# Nanobody substitutions at an interface with DinB

The target is the DNA damage-inducible protein DinB from Deinococci, or possibly one domain of it.

Target sequence: MQIDLNDFYRRVKDTRAIVLNWLDTLPEGVFTREHPDFAFGSLCGIYSHIAKCYLVWVGNVGLGLPRPNLQVTSVAELREVFAQVDQVVQQALERFEGQDGPIHWTDASGEPCTFSRHWLILHPITHEFHHKGQALALARILGHPHPGNPDTDLVAP

Starting nanobody: QVQLVETGGGLVQAGGSLRLSCVASGGTFSIFLMGWFRQAPGKERDFVAGIQWGDGITYYQDSVKGRFTISRDNAKNTVYLQMNSLKPEDTAVYYCKARIFEDGSSDDYDDVWGRGTLVTVSS

Predicted structure:
Amino acid sequence: MQIDLNDFYRRVKDTRAIVLNWLDTLPEGVFTREHPDFAFGSLCGIYSHIAKCYLVWVGNVGLGLPRPNLQVTSVAELREVFAQVDQVVQQALERFEGQDGPIHWTDASGEPCTFSRHWLILHPITHEFHHKGQALALARILGHPHPGNPDTDLVAP
Amino acid sequence: QVQLVETGGGLVQAGGSLRLSCVASGGTFSIFLMGWFRQAPGKERDFVAGIQWGDGITYYQDSVKGRFTISRDNAKNTVYLQMNSLKPEDTAVYYCKARIFEDGSSDDYDDVWGRGTLVTVSS
């Protein structure tokens, strides 16, 4: 059995859309409110961190695109960043189609390493779901529990 | 906050062996790869050997292939360099390097260096 990564990422996008639509419903200032017990500070910080992971691993390492410089202060700006993320992921899935071999990478110090093409795609996805859980927990602590299923499951076929 | 500590350097006669160890500790981190570099007097720091932490894939500079063996103990966050058939040309300060994800974050990586351990191979 093989996983159709195009279909899988489409479902990831649909799952994220549920969360982004909910973030739009939060009262003014909640999206950027800081909490000291969360490493990335706020809902905005957590989701910026999620987006950066895609752009670093898929974009920079996988495709050779420039490293990201993100400044996000609103859900509207976050949506723009994820539109960029989606374009980068789509480009990688097209370029990697039918290719199972590793990506060979040598850093500035001359140290060689390799990355699995599958790992470069799957890592940001699993990372997103890890941090999505943290975001939902933070929102609950701030008094704004997600109104539906707190697991925000991957949307079904 | 992550620190690398090398041990096992010293003076050895040509043809001898040494085993270097490097332990990563401090804070919360995941290791992506670890390796060894060396710097002879008046030379630039040069790659010697490396190992990818998950898959165990190893890399060696051509001049050490067959003589040096890199290995890891994932549970102890430790990398080893077994150096056999040592030559005077192997004399250098050996530095441990780790590529890590700090605080469990995996959106980017950092490189951390040890302070080095001196290996001297005499004729």

The target site combines a helical surface (including H49, K52, C53, V56, W57 and W119), loop residues such as R67, and a largely β-strand segment from W105 to F115. Numbering is sequential along each chain and follows no antibody scheme. All structures and effects on binding are a model's presumably reasonable predictions, not measurements.

Each variant is compared with the reference, the best design so far. Substitutions are always in the binder.

## 1. L33→R and D107→Y

Binder L33 in CDR1 lies against target E111 and C113. Binder D107 in CDR3 hydrogen-bonds to target H49 and contacts K52 and C53. The variant is a poorer predicted binder and cannot be placed reliably. Either larger side chain may crowd the interface.

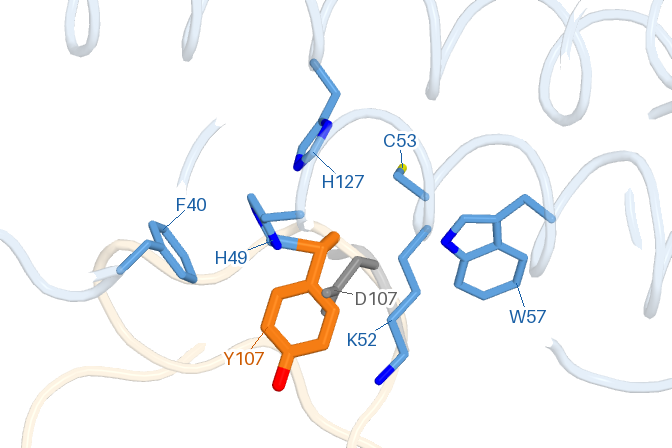
Binder D107→Y near target H49, K52 and C53, with the old side chain gray, the new one orange and target residues blue. Only one of the repeated predictions is pictured each time, with dashes for its possible hydrogen bonds; the text goes by what most predictions agree on, which may be fewer bonds.

## 2. M34→H

Binder M34 in CDR1 only grazes target E111. The variant ranks about level and is not retained. Histidine is equally peripheral, which probably explains the tolerance, although binder F32 gains contact with target W57.

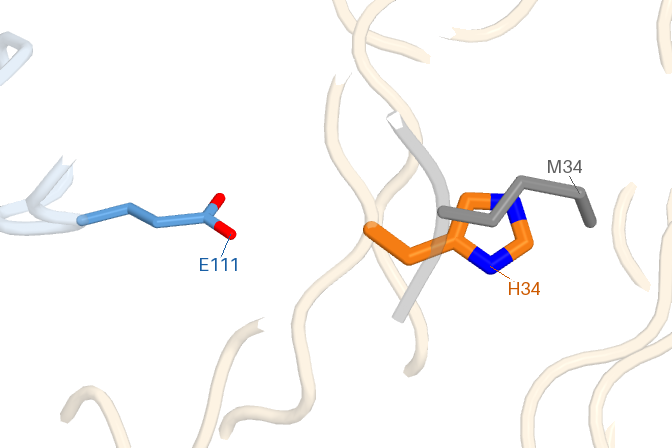
Binder M34→H with target E111.

## 3. D108→A

Binder D108 in CDR3 forms a salt bridge with target R67. The substitution is favored by the calculation, and this variant becomes the reference.

Alanine rests against target V56 and W57, a hydrophobic patch that likely suits a methyl group better than a carboxylate. Binder F32 and D103 gain contact with target W57 and A39, respectively. The binder S106 backbone trades hydrogen bonds to target W57 and H123 for one to K52, while binder D107 loses its bond to target H49.

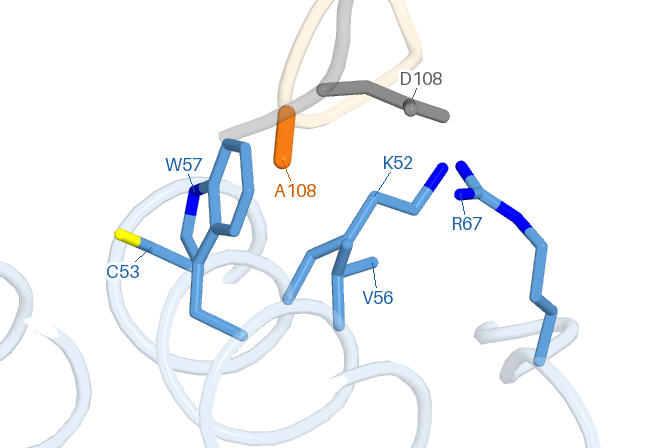
Binder D108→A with target V56, W57 and R67.

## 4. Y109→N

Binder Y109 in CDR3 contacts target V56 and W57 and hydrogen-bonds to R67. The prediction is essentially unchanged, and the reference stands. Asparagine finds no lasting partner, the nanobody shifts, and binder F32, Y59 and D103 lose interactions. The contacts do not explain why this costs so little.

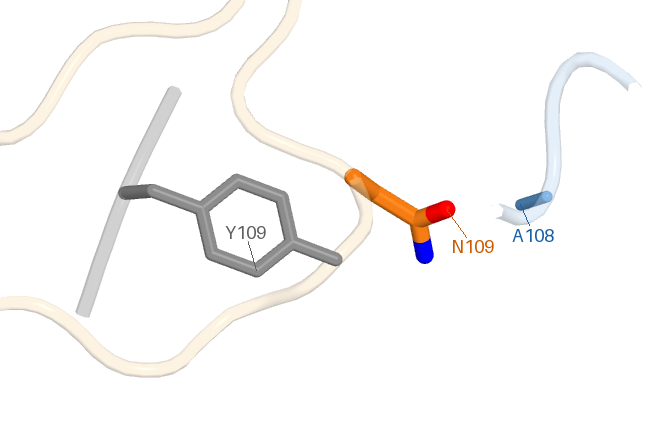
Binder Y109→N near target A108, with the old binder laid onto the new pose.

## 5. Y59→I

Binder Y59 in CDR2 covers target P112 and C113 and hydrogen-bonds to the backbone and side chain of T114. The variant ranks far lower, and no dependable binding mode emerges. Isoleucine lacks both ring and hydroxyl, and its branched shape may fit this strand poorly.

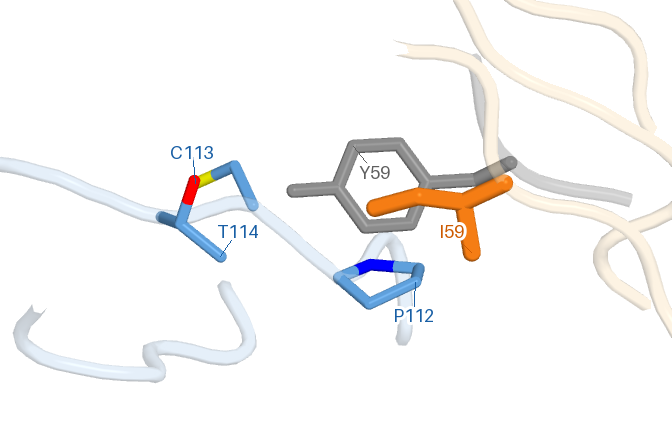
Binder Y59→I with target P112, C113 and T114.

## 6. G104→R and S106→G

In CDR3, binder G104 skims target A39 and F40, and the binder S106 backbone hydrogen-bonds to target K52. The pair comes out ahead in the prediction, and both substitutions are carried forward.

The arginine just reaches target A39, while the new glycine brushes target F40, H49 and K52. These faint contacts do not account for the gain. Glycine might ease the loop's conformation, but neither substitution can be credited alone.

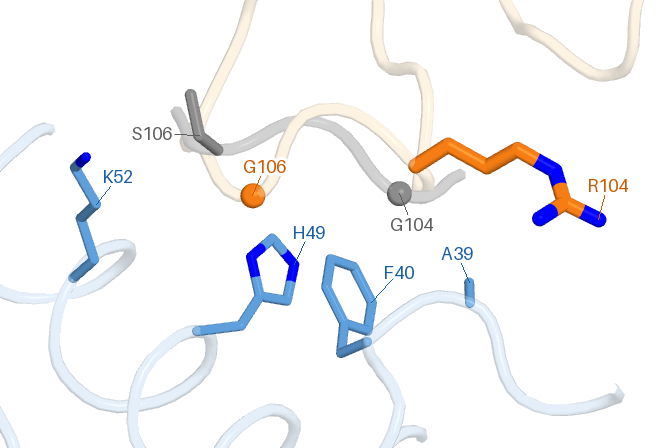
Binder S106→G and G104→R with target A39, F40, H49 and K52.

## 7. F32→M and A108→F

Binder F32 in CDR1 now touches target W119, and binder A108 meets target V56 and W57. The calculation shows no clear preference, so neither substitution is kept.

Methionine contacts target F115, and the new phenylalanine spreads across target H49, K52, C53, V56 and W57. Binder F101 and D103 gain interactions while Y59, R99 and Y109 lose some, so the effects may cancel.

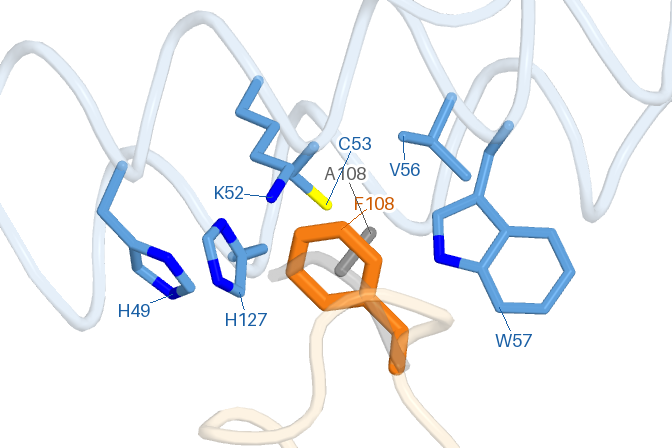
Binder A108→F with target H49, K52, C53, V56 and W57.

## 8. R104→G and D111→T

In CDR3, binder R104 lightly touches target A39, and binder D111 sits near the like-charged target D107. The variant performs comparably in silico and is set aside.

Glycine remains marginal and threonine has no stable partner. Contact with target W119 passes from binder F32 to F101, and binder Y109 loses its packing against target R67. Any relief of charge repulsion appears small or offset.

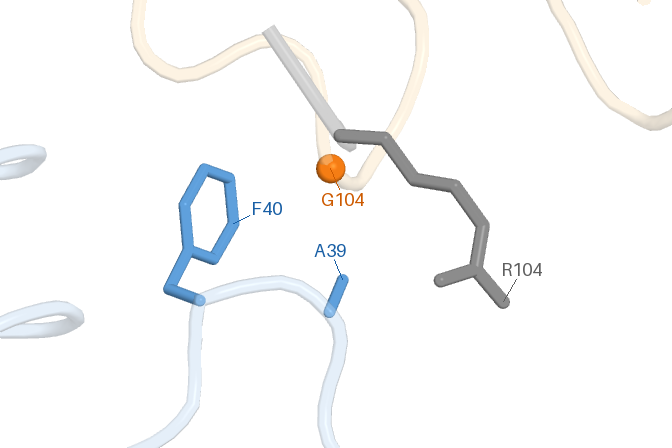
Binder R104→G with target A39 and F40.

## 9. L33→R and A108→D

Binder L33 adjoins target E111 and C113, while binder A108 faces target V56 and W57. The variant is strongly disfavored by the calculation and has no trustworthy pose. Restoring a charge beside the hydrophobic patch plausibly contributes. L33→R, shared with variant 1, is also suspect but is not isolated.

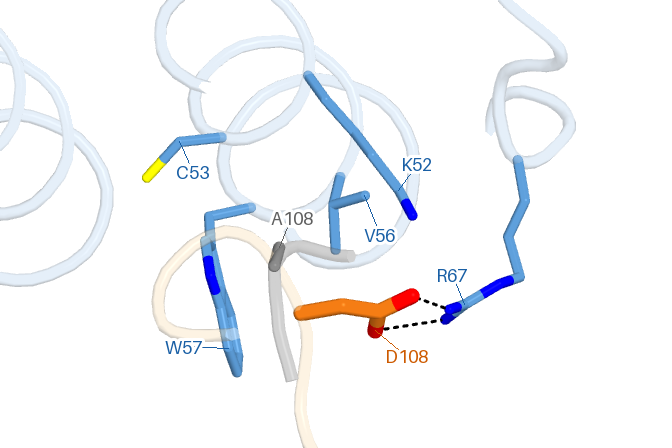
Binder A108→D with target V56, W57 and R67.

## 10. D107→S

In the reference, binder D107 forms a salt bridge with target R67. The serine variant underperforms in silico. Serine contacts target C53 and bonds through its backbone to target W57, and binder F101 replaces F32 at target W119. These interactions apparently fail to compensate for the lost charge pair.

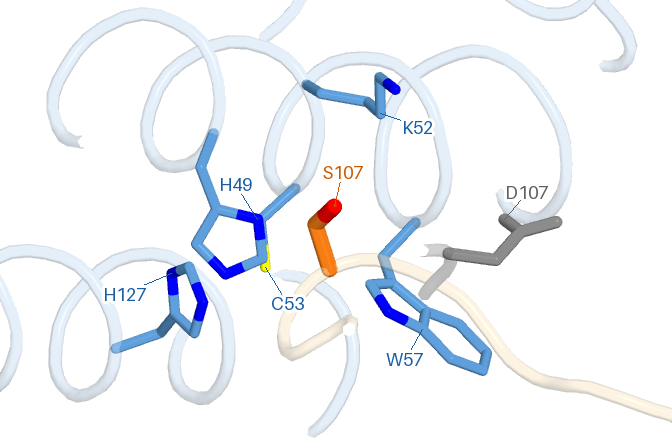
Binder D107→S near target H49, C53 and W57, with the old binder laid onto the new pose.

## 11. F32→Y and K97→S

Binder F32 leans on target W119. Binder K97 in CDR3 forms salt bridges with target D107 and E111 and hydrogen-bonds to S109. The result is a much poorer predicted binder whose placement is uncertain. Removing the cation from this acidic patch is a likely cause, though the added tyrosine hydroxyl may also matter.

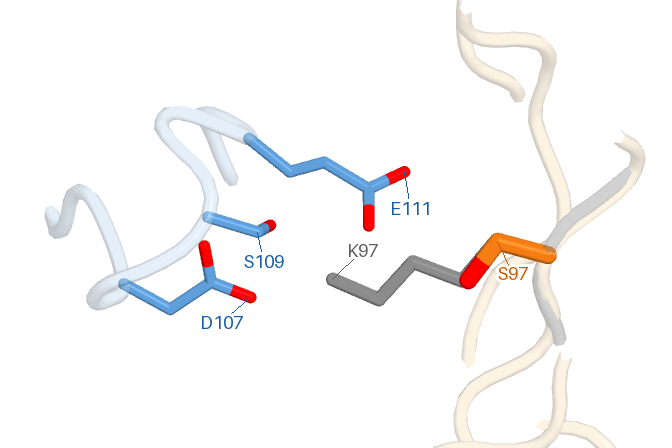
Binder K97→S near target D107, S109 and E111, with the variant laid onto the earlier design's pose.

## 12. R104→Q

Binder R104 makes only glancing contact with target A39. This variant comes out behind in the prediction. Glutamine engages target A39 more fully, binder F101 takes over target W119 from binder F32, and binder Y109 loses its packing against target R67. The latter changes also occur in variant 8 without a net penalty, so the cause is unclear.

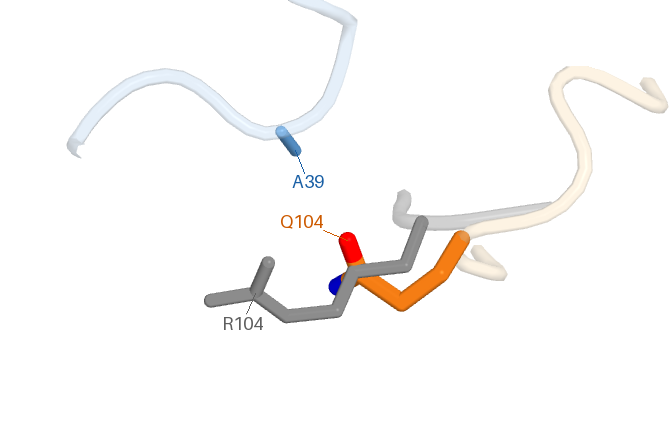
Binder R104→Q with target A39.

## 13. Y59→F and F101→I

Binder Y59 contacts target P112 and C113 and hydrogen-bonds to T114, whereas binder F101 in CDR3 currently lacks a consistent partner. The variant roughly ties with the reference, which is retained.

Phenylalanine lies along target P112 to T114 without the hydrogen bonds, and isoleucine remains unengaged. Together with variant 5, this suggests that the ring at binder position 59 matters more than the hydroxyl.

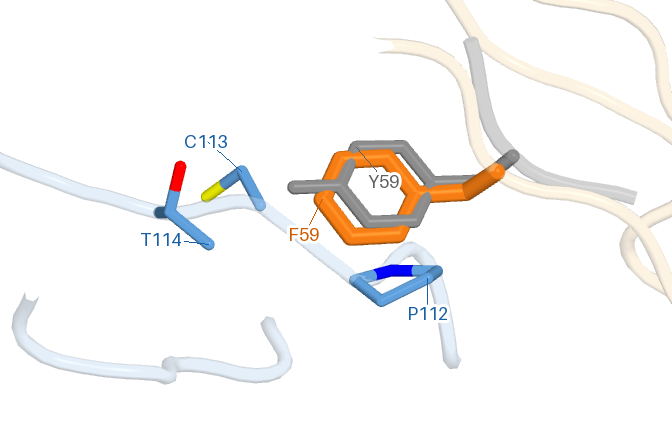
Binder Y59→F with target P112, C113 and T114.

## 14. R99→S

Binder R99 in CDR3 lies against target D107 in a salt bridge. The variant outperforms the reference in silico and replaces it.

Serine scarcely reaches target D107, but the backbones of binder G106 and D107 now hydrogen-bond to target H49. Binder F101 contacts target W119 in place of binder F32. The smaller side chain may let CDR3 settle against the helix, outweighing the lost salt bridge.

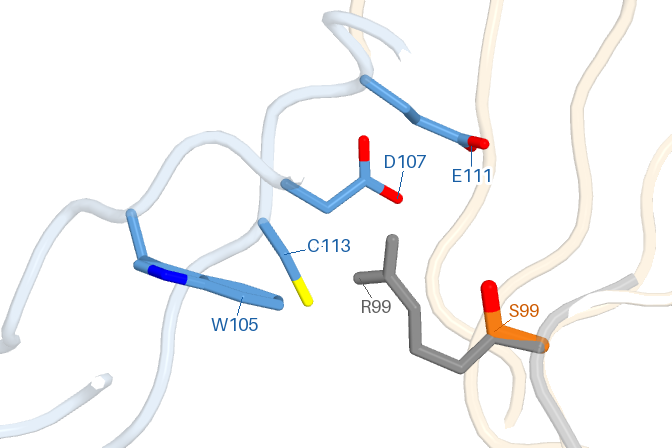
Binder R99→S with target W105, D107, E111 and C113.

## 15. F32→L

Binder F32 now nestles against target W57 and F115. With leucine, the design ranks lower. Both partners are retained, but binder D107 loses its backbone bond to target H49, and binder Y109 leaves target V56. An aromatic ring here may better support the neighboring CDR3 contacts.

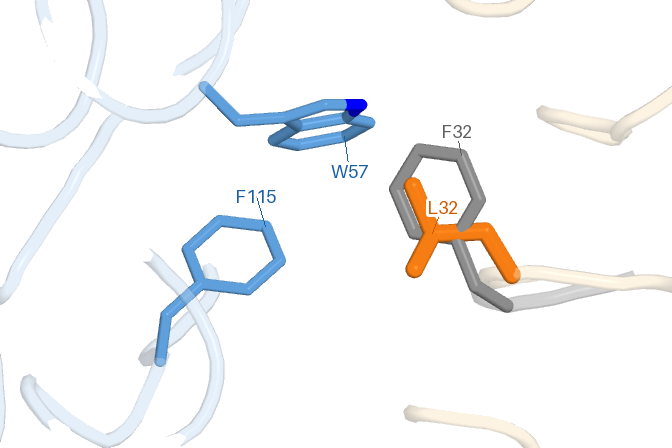
Binder F32→L with target W57 and F115.

## 16. D55→G

Binder D55 in CDR2 has no persistent contact with the target. The variant falls far behind in the prediction. Glycine has none either, yet binder G106 and D107 lose their backbone bonds to target H49. Local contacts offer no explanation, and an indirect effect of a more flexible CDR2 is only a possibility.

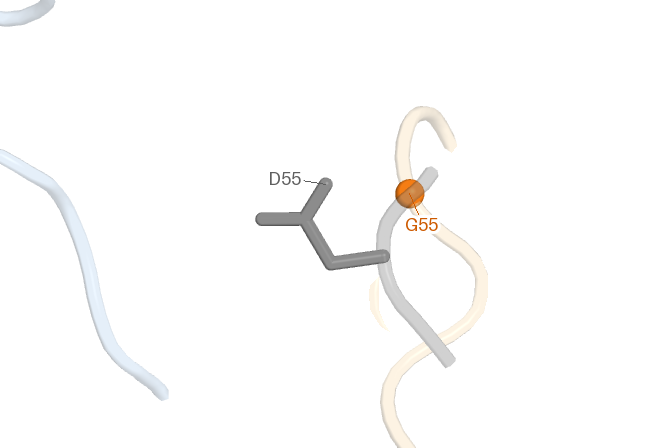
Binder D55→G, with no target residue close enough to be drawn.

## 17. Y109→W

Binder Y109 contacts target V56, W57, R67 and W105, with a hydrogen bond to R67. Tryptophan is disfavored by the calculation. It keeps the hydrophobic partners and reaches target V61 but loses R67. Binder G106 and D107 also release target H49, the glycine bonding to target K52 instead. Since asparagine is tolerated in an earlier reference, excess bulk seems a likelier cause than the lost tyrosine bond alone.

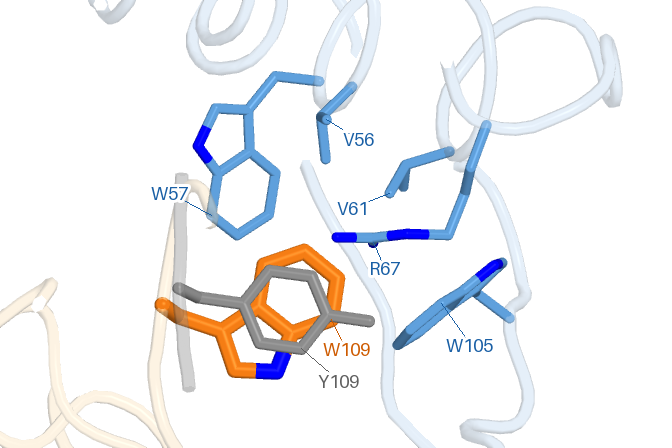
Binder Y109→W with target V56, W57, V61, R67 and W105.

## Final design and predicted preferences

The best design carries R99→S, G104→R, S106→G and D108→A. It is a far better predicted binder than the starting nanobody, with moderate confidence in the modelled interface.

Final sequence: QVQLVETGGGLVQAGGSLRLSCVASGGTFSIFLMGWFRQAPGKERDFVAGIQWGDGITYYQDSVKGRFTISRDNAKNTVYLQMNSLKPEDTAVYYCKASIFEDRSGDAYDDVWGRGTLVTVSS

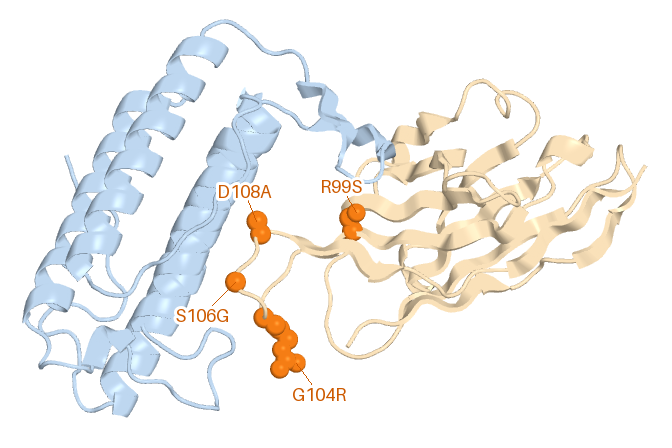
The final complex, with the target pale blue, the binder pale orange and side chains that differ from the start as orange spheres.

Along the target's strands, the predictions favor an aromatic ring at binder position 59. They appear also to favor binder K97 against target D107 and E111, and L33 over arginine, although that evidence comes from paired substitutions. Binder F37, F47, Q52 and W113 complete this face but are untested.

On the helical side, the predictions favor binder F32, a nonpolar residue at 108 against target V56 and W57, and an acidic binder residue 107 beside target R67. Serine at binder 99 and the R104/G106 pair accompany a CDR3 whose backbone reaches target H49. In the binder, they argue against leucine at 32, glycine at 55, isoleucine at 59, glutamine at 104, serine at 107, aspartate at 108 and tryptophan at 109. Overall, they favor a well-seated CDR3 over added bulk or the retention of every salt bridge.